# Mutational analysis of a minibinder designed against glucosamine 6-phosphate N-acetyltransferase

Target, glucosamine 6-phosphate N-acetyltransferase from Amphiamblys sp. WSBS2006: MTCNQGNACCTRISDDMCIRKLEVADYDKGYLECLKDLTDVGDVTKEQFTKRYDEIAAKGDAYHMFVVVHRPTGNIVGAASIILERKFIHNCSSVGHLEDVVIKKEYHMKGIGKTIVRHVVEHARSLGCYKVIANVKKELLPFYNKCGLEKRDEEMAIYFK

Starting binder: VNKFPESEDELYEYLKSVAYFVFDDEDPSVLEEIAEAVKKALKKLLKKPIKSREEFDELVIQEVDAEMEARKARRQ

Predicted starting complex, target first:
């Protein structure tokens, strides 16, 4: 199935890949398995996934969660999200928080990571964000620099678990 | 909790995962060059008495930066 302006929400980025927003059916297309390449996911049932998906959808335009679809199989092979933080500063502008950037190991070395990050950064720009920020591991800075992000400040955190 | 890789195999897999993510936008034809760079970095890190996670991270960053520079030079 080919994306086009009249009928599809999947933006083609190569012969085999397209980017679209996360759908609830992506539970059955390997979305959580893809996220396991990033961090611990745990054992999430379809019922838990659907409930969280609905909770996220109920927040309106606060969450902009994108996936890379491998078109021949229909499987999810990458993800990246922008969380929209509305502010009063900068004439009631917003900050885009880049989160959950992952590409399945089998699909590395195809330029997919840079492509989806640029896609979601441009999406944040189109929503009126005055900046996009991310907290990333130091060894991955060269990747994010290629995507147009620059090192700025330090992350501070308290972990409750 | 981030730990040091405890074995040569774990260190190799870690270095490989970093390199493949960082050099994701390179032409697939250079995969062997990147794999060789990972093996060279592995040998360097195995020779060093690394005393802290911070020192480990800095050494990995140095190897990534070195490969970034080497790849720029090859384009000349």
């Amino acid at each position: 199935m080919t994306c086009n302006q009249g009928n599809a929400c999947c933006t083609r980025i190569s012969d085999d890949m397209c980017i679209r927003k996360l759908e609830v059916a992506d539970y059955d297309k390997g979305y959580l398995e893809c996220l396991k390449d990033l961090t611990d996911v745990g054992d999430v049932t379809k019922e838990q996934f659907t409930k969280r998906y609905d909770e996220i959808a109920a927040k309106g335009d606060a969450y902009h969660m994108f996936v890379v679809v491998h078109r021949p199989t229909g499987n999810i092979v990458g993800a990246a999200s922008i969380i929209l933080e509305r502010k009063f500063i900068h004439n009631c502008s917003s900050v885009g928080h880049l989160e959950d950037v992952v590409i399945k190991k089998e699909y590395h070395m195809k330029g997919i990571g840079k492509t989806i990050v640029r896609h979601v950064v441009e999406h944040a720009r189109s929503l009126g964000c005055y900046k996009v920020i991310a907290n990333v591991k130091k060894e991955l800075l060269p990747f994010y620099n290629k995507c147009g992000l620059e090192k700025r400040d330090e992350e501070m955190a308290i972990y409750f678990k | 909790v981030n730990k040091f890789p405890e074995s040569e195999d774990e260190l190799y897999e870690y270095l490989k995962s970093v390199a493949y993510f960082v050099f994701d936008d390179e032409d697939p034809s250079v995969l062997e060059e990147i794999a060789e760079a990972v093996k060279k970095a592995l040998k360097k890190l195995l020779k060093k008495p690394i005393k802290s996670r911070e020192e480990f991270d800095e050494l990995v960053i140095q190897e990534v930066d070195a490969e970034m520079e080497a790849r720029k030079a090859r384009r000349q």

The modelled site comprised two stretches of the target. One ran from V101 to K114 and included I103, K105, H108, M109 and a loop at G111. The other, mostly helical, ran from K137 to K146, with charged residues flanking the nonpolar L140, L141, P142 and F143. The binder had three helices and 76 residues, so every residue numbered above 76 belongs to the target.

All structures and outcomes described here were computed, and none rests on a binding measurement. Each trial was built on, and compared with, the best design so far, termed the incumbent.

## Trial 1: S17D+F23Q+D24A+E54D

S17D+F23Q+D24A+E54D was predicted to be damaging. The mutations fell in helix 1, the following loop and helix 3. Neither the starting binder nor the variant could be placed reliably on the target, so contacts offered no explanation.

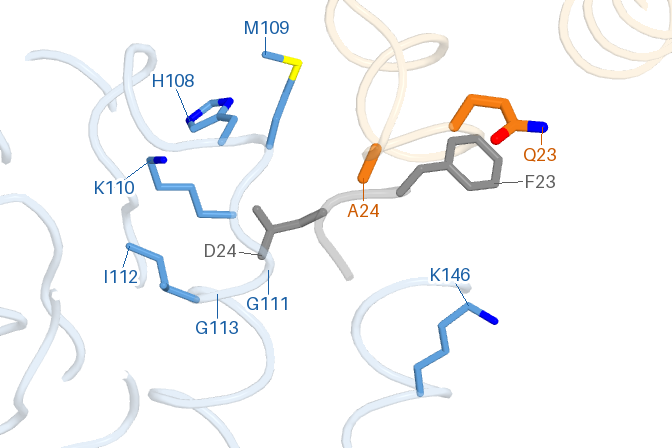
Binder mutations D24A and F23Q are shown with old side chains in gray, new ones in orange, and target residues H108 to G113 and K146 in blue. The close-ups each come from a single predicted structure, whose polar contacts are dashed; the text counts only contacts that most of the models share.

## Trial 2: Y14H+V18K+V22Y+I61W

Y14H+V18K+V22Y+I61W was also predicted to be damaging. It added charge and bulk to helix 1 and a large ring to helix 3, again without a dependable binding mode to interpret. The starting binder remained the incumbent.

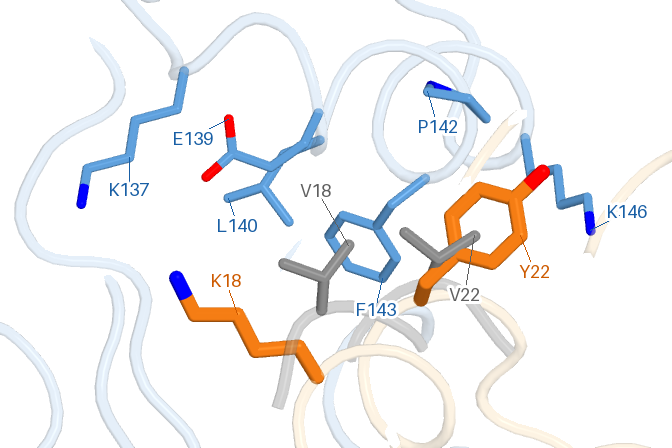
V22Y and V18K are shown with target residues including E139, L140, P142 and F143.

## Trial 3: E58Y

E58Y was predicted to be strongly advantageous, and the variant became the incumbent. The binder now adopted a well-defined position, with Y58 of helix 3 lying against target K138 and E139. The tyrosine probably supplied a broad packing surface while removing a negative charge that would have approached E139.

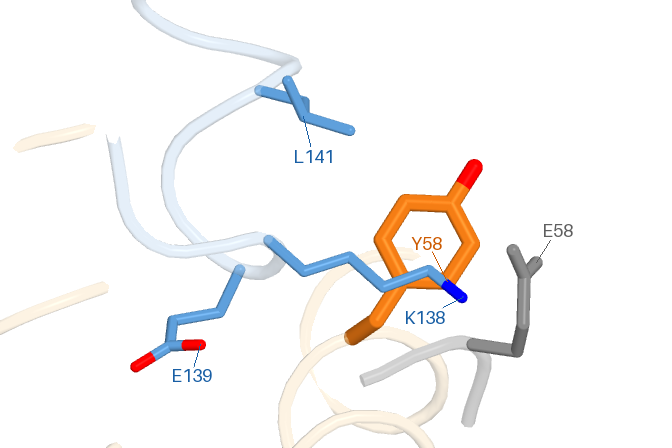
E58Y is shown with target K138, E139 and L141, the earlier binder superposed on the variant's pose.

## Trial 4: D24G+V30I+K51E+D57N

D24G+V30I+K51E+D57N was predicted to be tolerated, with no net gain, and was not retained. Binder loop residue D24 had hydrogen-bonded to the backbone of target G111, I112 and G113. Glycine lost these bonds, but the binder gained others: S17 to H108, the D25 backbone to that of M109, and N57 to E139, where D57 had faced a like charge. Binder V18 and V22 lost contacts, and I30 and E51 made no lasting ones. Gains and losses may have cancelled.

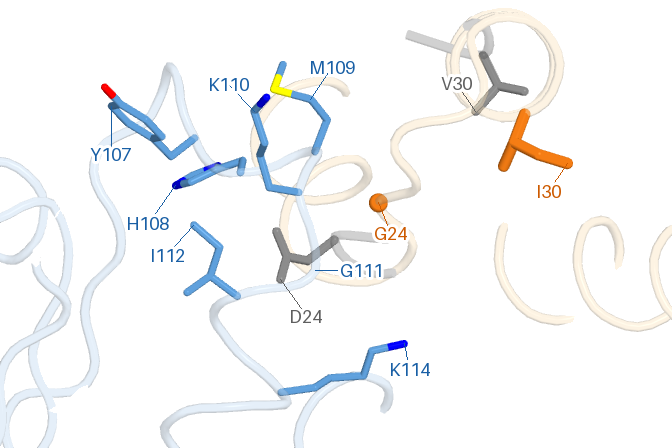
D24G and V30I are shown with target Y107 to I112 and K114.

## Trial 5: S17Q

S17Q was predicted to be tolerated and left the incumbent in place. In helix 1, serine had only grazed target K105 and H108, whereas the longer glutamine rested against K105. This added contact brought no evident benefit on its own.

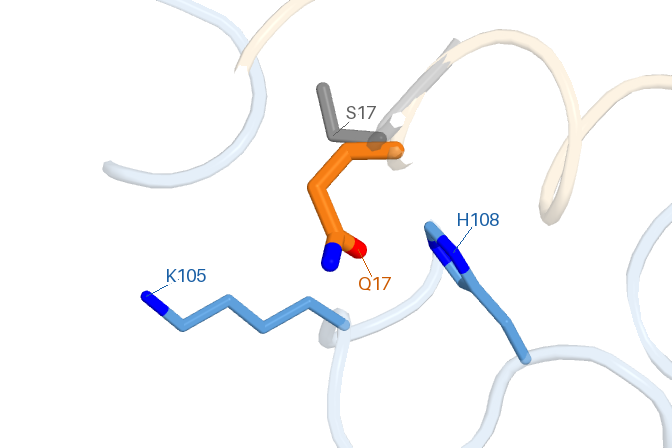
S17Q is shown with target K105 and H108.

## Trial 6: D24L

The single mutation D24L was predicted to be damaging and was discarded. Leucine lay against target M109 but gave up the hydrogen bonds to G111, I112 and G113. Binder V18 and V22 lost contacts while S17, F23 and I61 gained some. A nonpolar side chain cannot accept hydrogen bonds from backbone amides, and the new contacts apparently did not make up the difference.

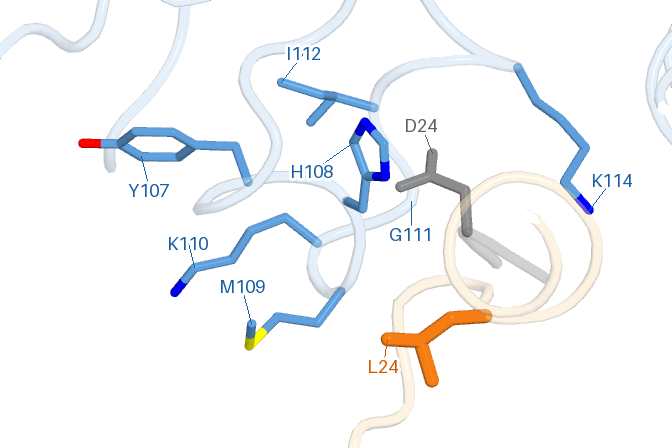
D24L is shown with target Y107 to I112 and K114.

## Trial 7: Y20F+F21Y+D24E+E26T

Y20F+F21Y+D24E+E26T was predicted to be severely damaging, and the variant had no reliable placement. In the incumbent, Y20 lay against target H108 and M109, and F21 sat among I103, H108, L140 and F143. A hydroxyl in that largely nonpolar pocket, or a longer acid at position 24, could have been responsible, but neither was isolated.

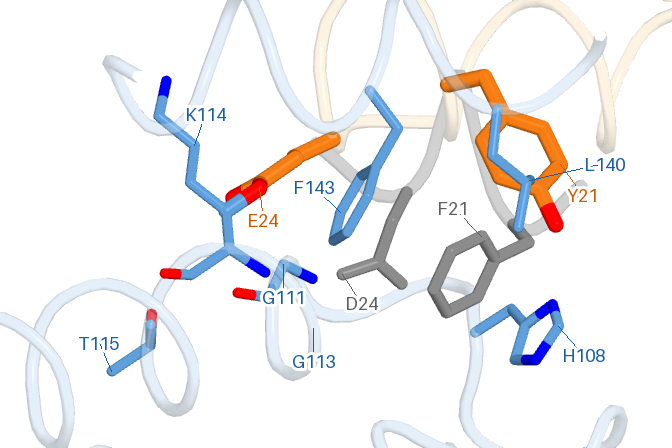
D24E and F21Y are shown with target residues including H108, G111, L140 and F143.

## Trial 8: F21Y+V22K+F23K+D25F

The prediction for F21Y+V22K+F23K+D25F was likewise severely damaging, with no defined complex. Binder V22 had contacted target L140, P142 and F143, and D25 had formed salt bridges with K114 and K146. Adding lysines and removing an acid plausibly suited neither the nonpolar patch nor its basic rim, although F21Y may also have contributed.

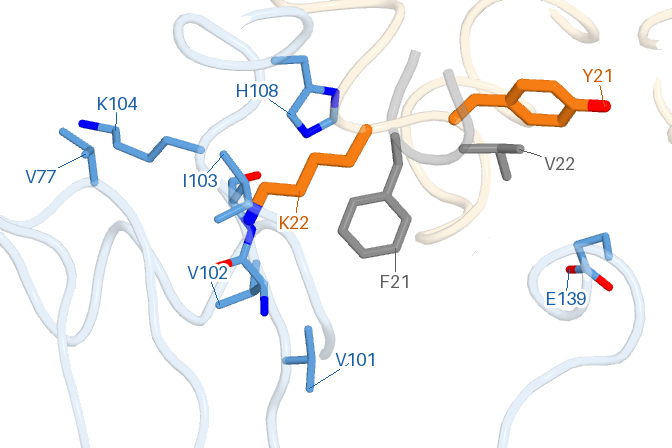
F21Y and V22K are superposed on the earlier design's pose, with target residues including V101, I103, H108 and E139.

## Trial 9: F23S

F23S alone was predicted to be severely damaging. Binder F23 had made only glancing contact with target M109 and K146, yet the serine variant could not be positioned with confidence. Those contacts did not explain so large an effect; the ring may have supported the binder's own fold at the end of helix 1.

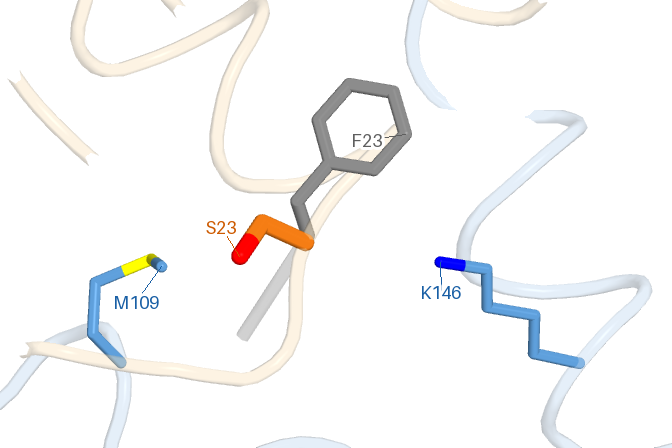
F23S is superposed on the earlier design's pose, with target M109 and K146.

## Trial 10: E26I

E26I was predicted to be damaging. Both side chains merely brushed target M109, so direct contacts gave no reason. One possibility is that an acidic binder loop complemented this lysine-rich part of the target.

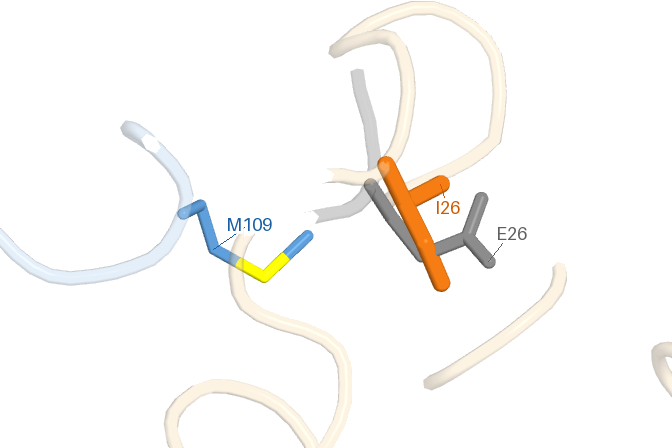
E26I is shown with target M109.

## Trial 11: D24G+E32K

Together, D24G+E32K were predicted to be severely damaging. Glycine again lost the bonds to target G111, I112 and G113, while binder position 32 had no persistent target contact in either form. Because D24G had been tolerated in trial 4, context seemed to matter. The backbone bond from binder D25 to M109 did not appear here, and the charge reversal in helix 2 may have acted indirectly.

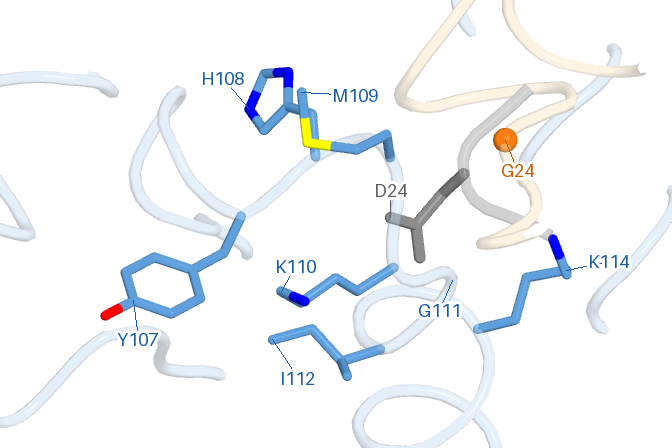
D24G is shown with target Y107 to I112 and K114.

## Trial 12: I34L

I34L was predicted to be tolerated but was not adopted. Either isomer in helix 2 lay against target M109, suggesting that this nonpolar contact was insensitive to side-chain branching.

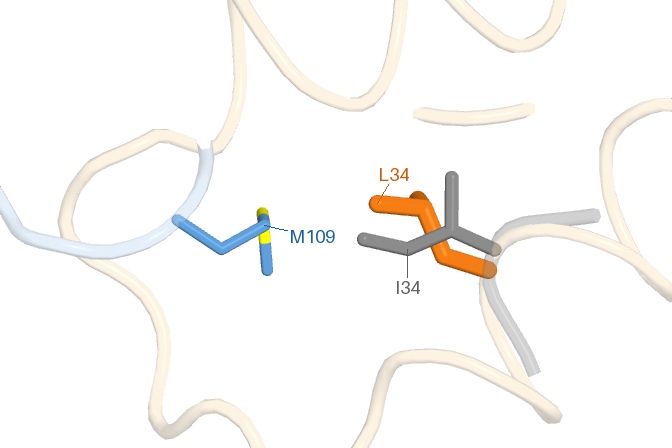
I34L is shown with target M109.

## Trial 13: Y58W

Y58W was predicted to be tolerated, without displacing the incumbent. Tryptophan kept the contact with target K138 and exchanged E139 for L141 and P142, while binder V22 lost its packing against F143. Either large aromatic side chain appeared able to cover this part of the target helix.

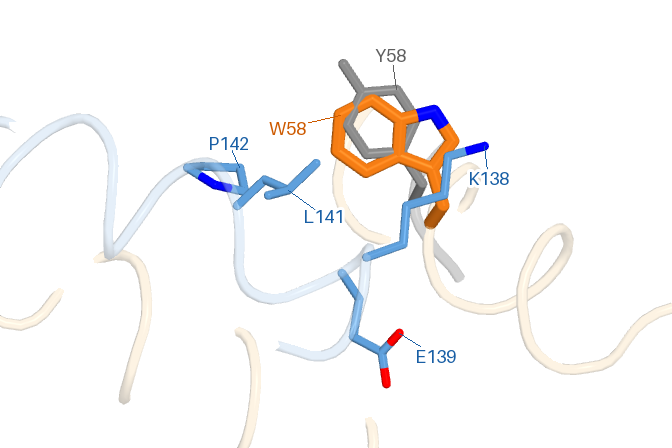
Y58W is shown with target K138, E139, L141 and P142.

## Trial 14: V18H+F21L+D57Y+I61S

V18H+F21L+D57Y+I61S was predicted to be severely damaging. Binder L21 still reached target L140 and F143 but no longer I103 or H108, and V22 lost contact with F143. H18, Y57 and S61 all lay against target E139. An underfilled pocket at position 21 was a plausible cause, though inseparable from the other changes, including greater polarity at positions 18 and 61.

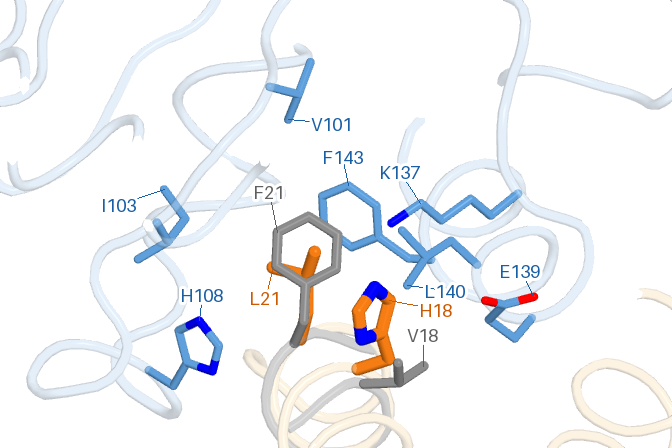
F21L and V18H are shown with target residues including I103, H108, E139, L140 and F143.

## Trial 15: I61V

The conservative I61V was predicted to be tolerated. Isoleucine had skimmed target E139 and P142, and valine settled against P142, so a smaller nonpolar residue seemed sufficient. The incumbent still carried only E58Y.

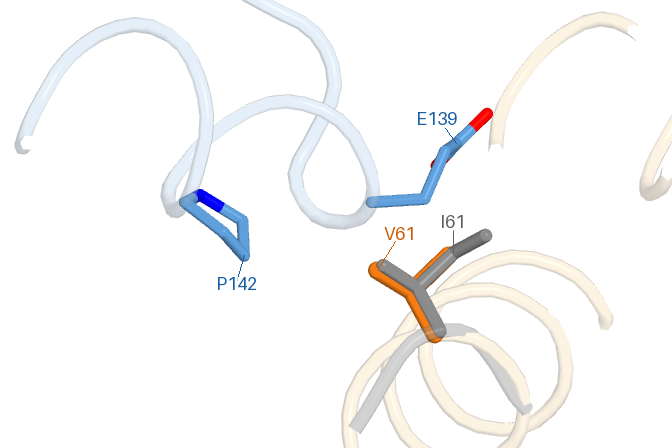
I61V is shown with target E139 and P142.

## Trial 16: L31Q+D57F

L31Q+D57F was predicted to be advantageous, and both mutations were carried forward. Q31 contacted target M109, as leucine had. F57 kept the packing against target E139 without the aspartate's negative charge, and binder Y58 gained contacts with L141 and P142. Relief of repulsion was a likely explanation, although a contribution from L31Q could not be excluded.

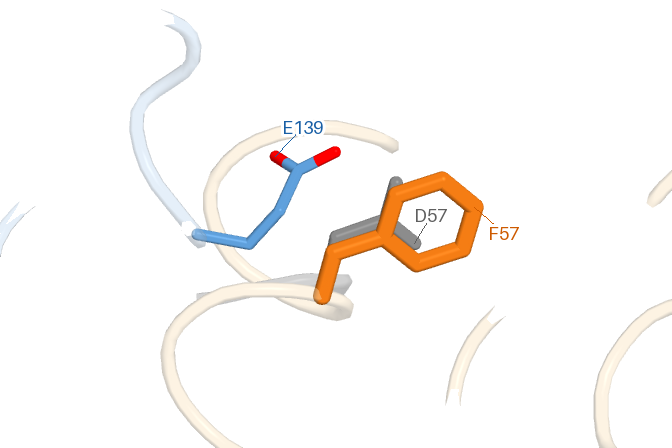
D57F is shown with target E139.

## Trial 17: V18H+Y20N+F21L+E26I

Against the new incumbent, V18H+Y20N+F21L+E26I was predicted to be severely damaging. No trustworthy binding mode remained. The mutations removed both the Y20 ring from target H108 and M109 and the F21 ring from its pocket, which probably undermined helix 1 packing. The set also included E26I, already unfavorable alone, and V18H beside target E139.

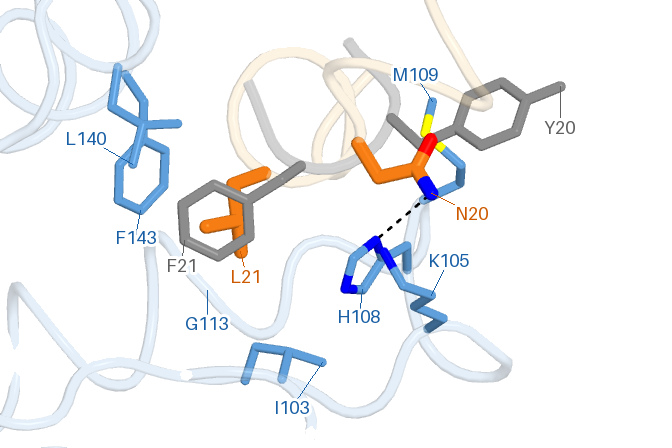
F21L and Y20N are shown with target residues including I103, H108, M109, L140 and F143.

## Trial 18: L45Y+F57N

L45Y+F57N was predicted to be tolerated, and the incumbent was kept. Binder position 45 stayed clear of the interface. N57 hydrogen-bonded to target E139, while Y58 lost contact with E139 and P142, and D24 traded a bond to M109 for one to K110. The similar showing of asparagine and phenylalanine suggested that lacking negative charge mattered more at position 57 than having a ring.

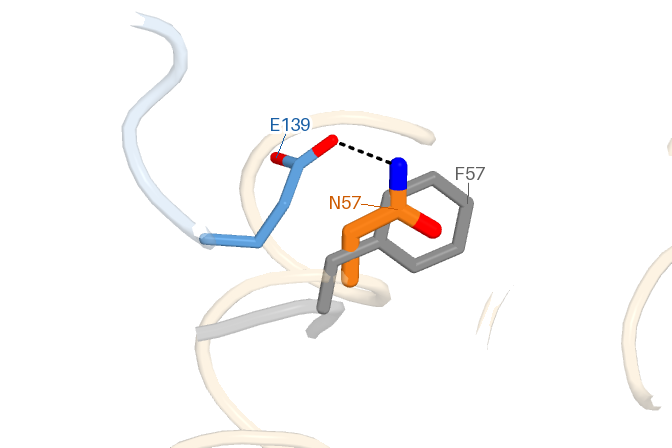
F57N is shown with target E139.

## Trial 19: D9E+S17Q+D24G+R74A

D9E+S17Q+D24G+R74A was predicted to be advantageous, and all four mutations were retained. Q17 lay against target K105 and H108 and hydrogen-bonded to both, reaching K105 through its backbone. G24 gave up the aspartate's bonds around target G111, but the backbones of binder D25 and V22 bonded to M109 and K114, respectively, and F23 met K146. Binder Y20 lost contact with H108, and V22 and D25 lost their polar links to K146.

Positions 9 and 74 made no lasting target contact. Since S17Q alone had been neutral, glycine may have let the loop resettle so that glutamine engaged more fully, but no variant isolated that pairing.

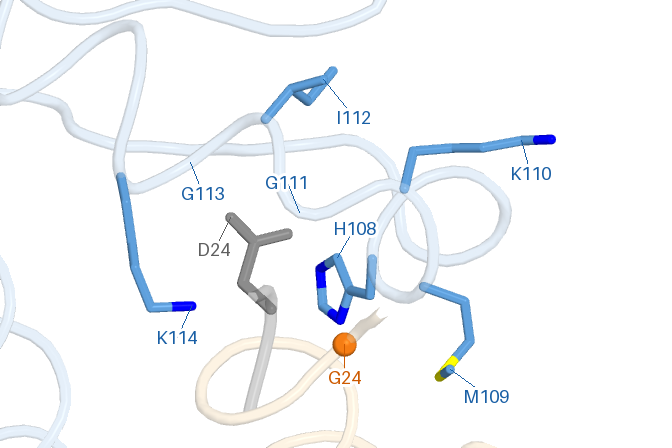
D24G is shown with target H108 to K114.

## The design carrying D9E+S17Q+D24G+L31Q+D57F+E58Y+R74A

The best design combined the mutations of trials 3, 16 and 19. Together they were predicted to be strongly advantageous relative to the start, and the interface was modelled with confidence.

Final binder: VNKFPESEEELYEYLKQVAYFVFGDEDPSVQEEIAEAVKKALKKLLKKPIKSREEFFYLVIQEVDAEMEARKAARQ

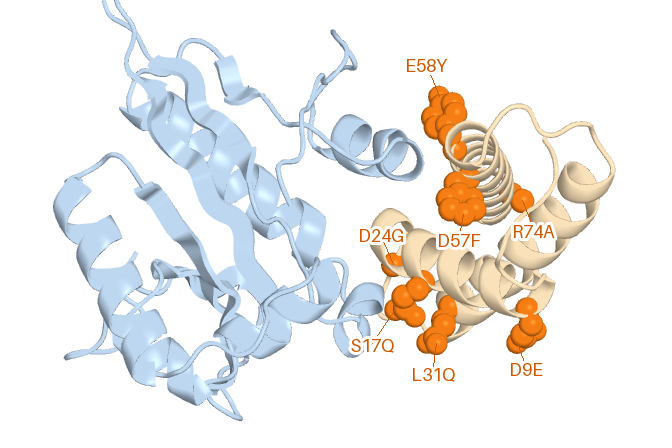
The whole complex is shown with the target in pale blue, the binder in pale orange and side chains differing from the start as orange spheres.

## What the predictions favored against this target

The predictions favored a nonpolar center on binder helix 1. F21 bridged target I103, H108, L140 and F143, flanked by V22 against P142 and F143 and by Y20 against M109. Every variant replacing F21 was severely damaging, although each carried other mutations. F23 was worth preserving despite its modest contacts, and isoleucine or leucine at binder position 34 added packing against M109.

On helix 3, the clearest preference was for tyrosine or tryptophan at position 58, over target K138, L141 and P142. Beside it, the models favored an uncharged phenylalanine or asparagine at 57, facing E139, and accepted isoleucine or valine at 61.

At the rim, binder E26, E55 and D65 formed salt bridges with target K110, K138 and K146, respectively, while Y14 hydrogen-bonded to E139 and Q17 to K105 and H108. The binder loop appeared to need hydrogen bonds to the target backbone, supplied either by D24 or, with glycine there in a suitable context, by the neighboring main chain.

The predictions disfavored glutamate at binder position 58, serine at 23, leucine at 24 and isoleucine at 26. Less directly, they also argued against shrinking the helix 1 aromatics or adding positive charge opposite this lysine-rich site.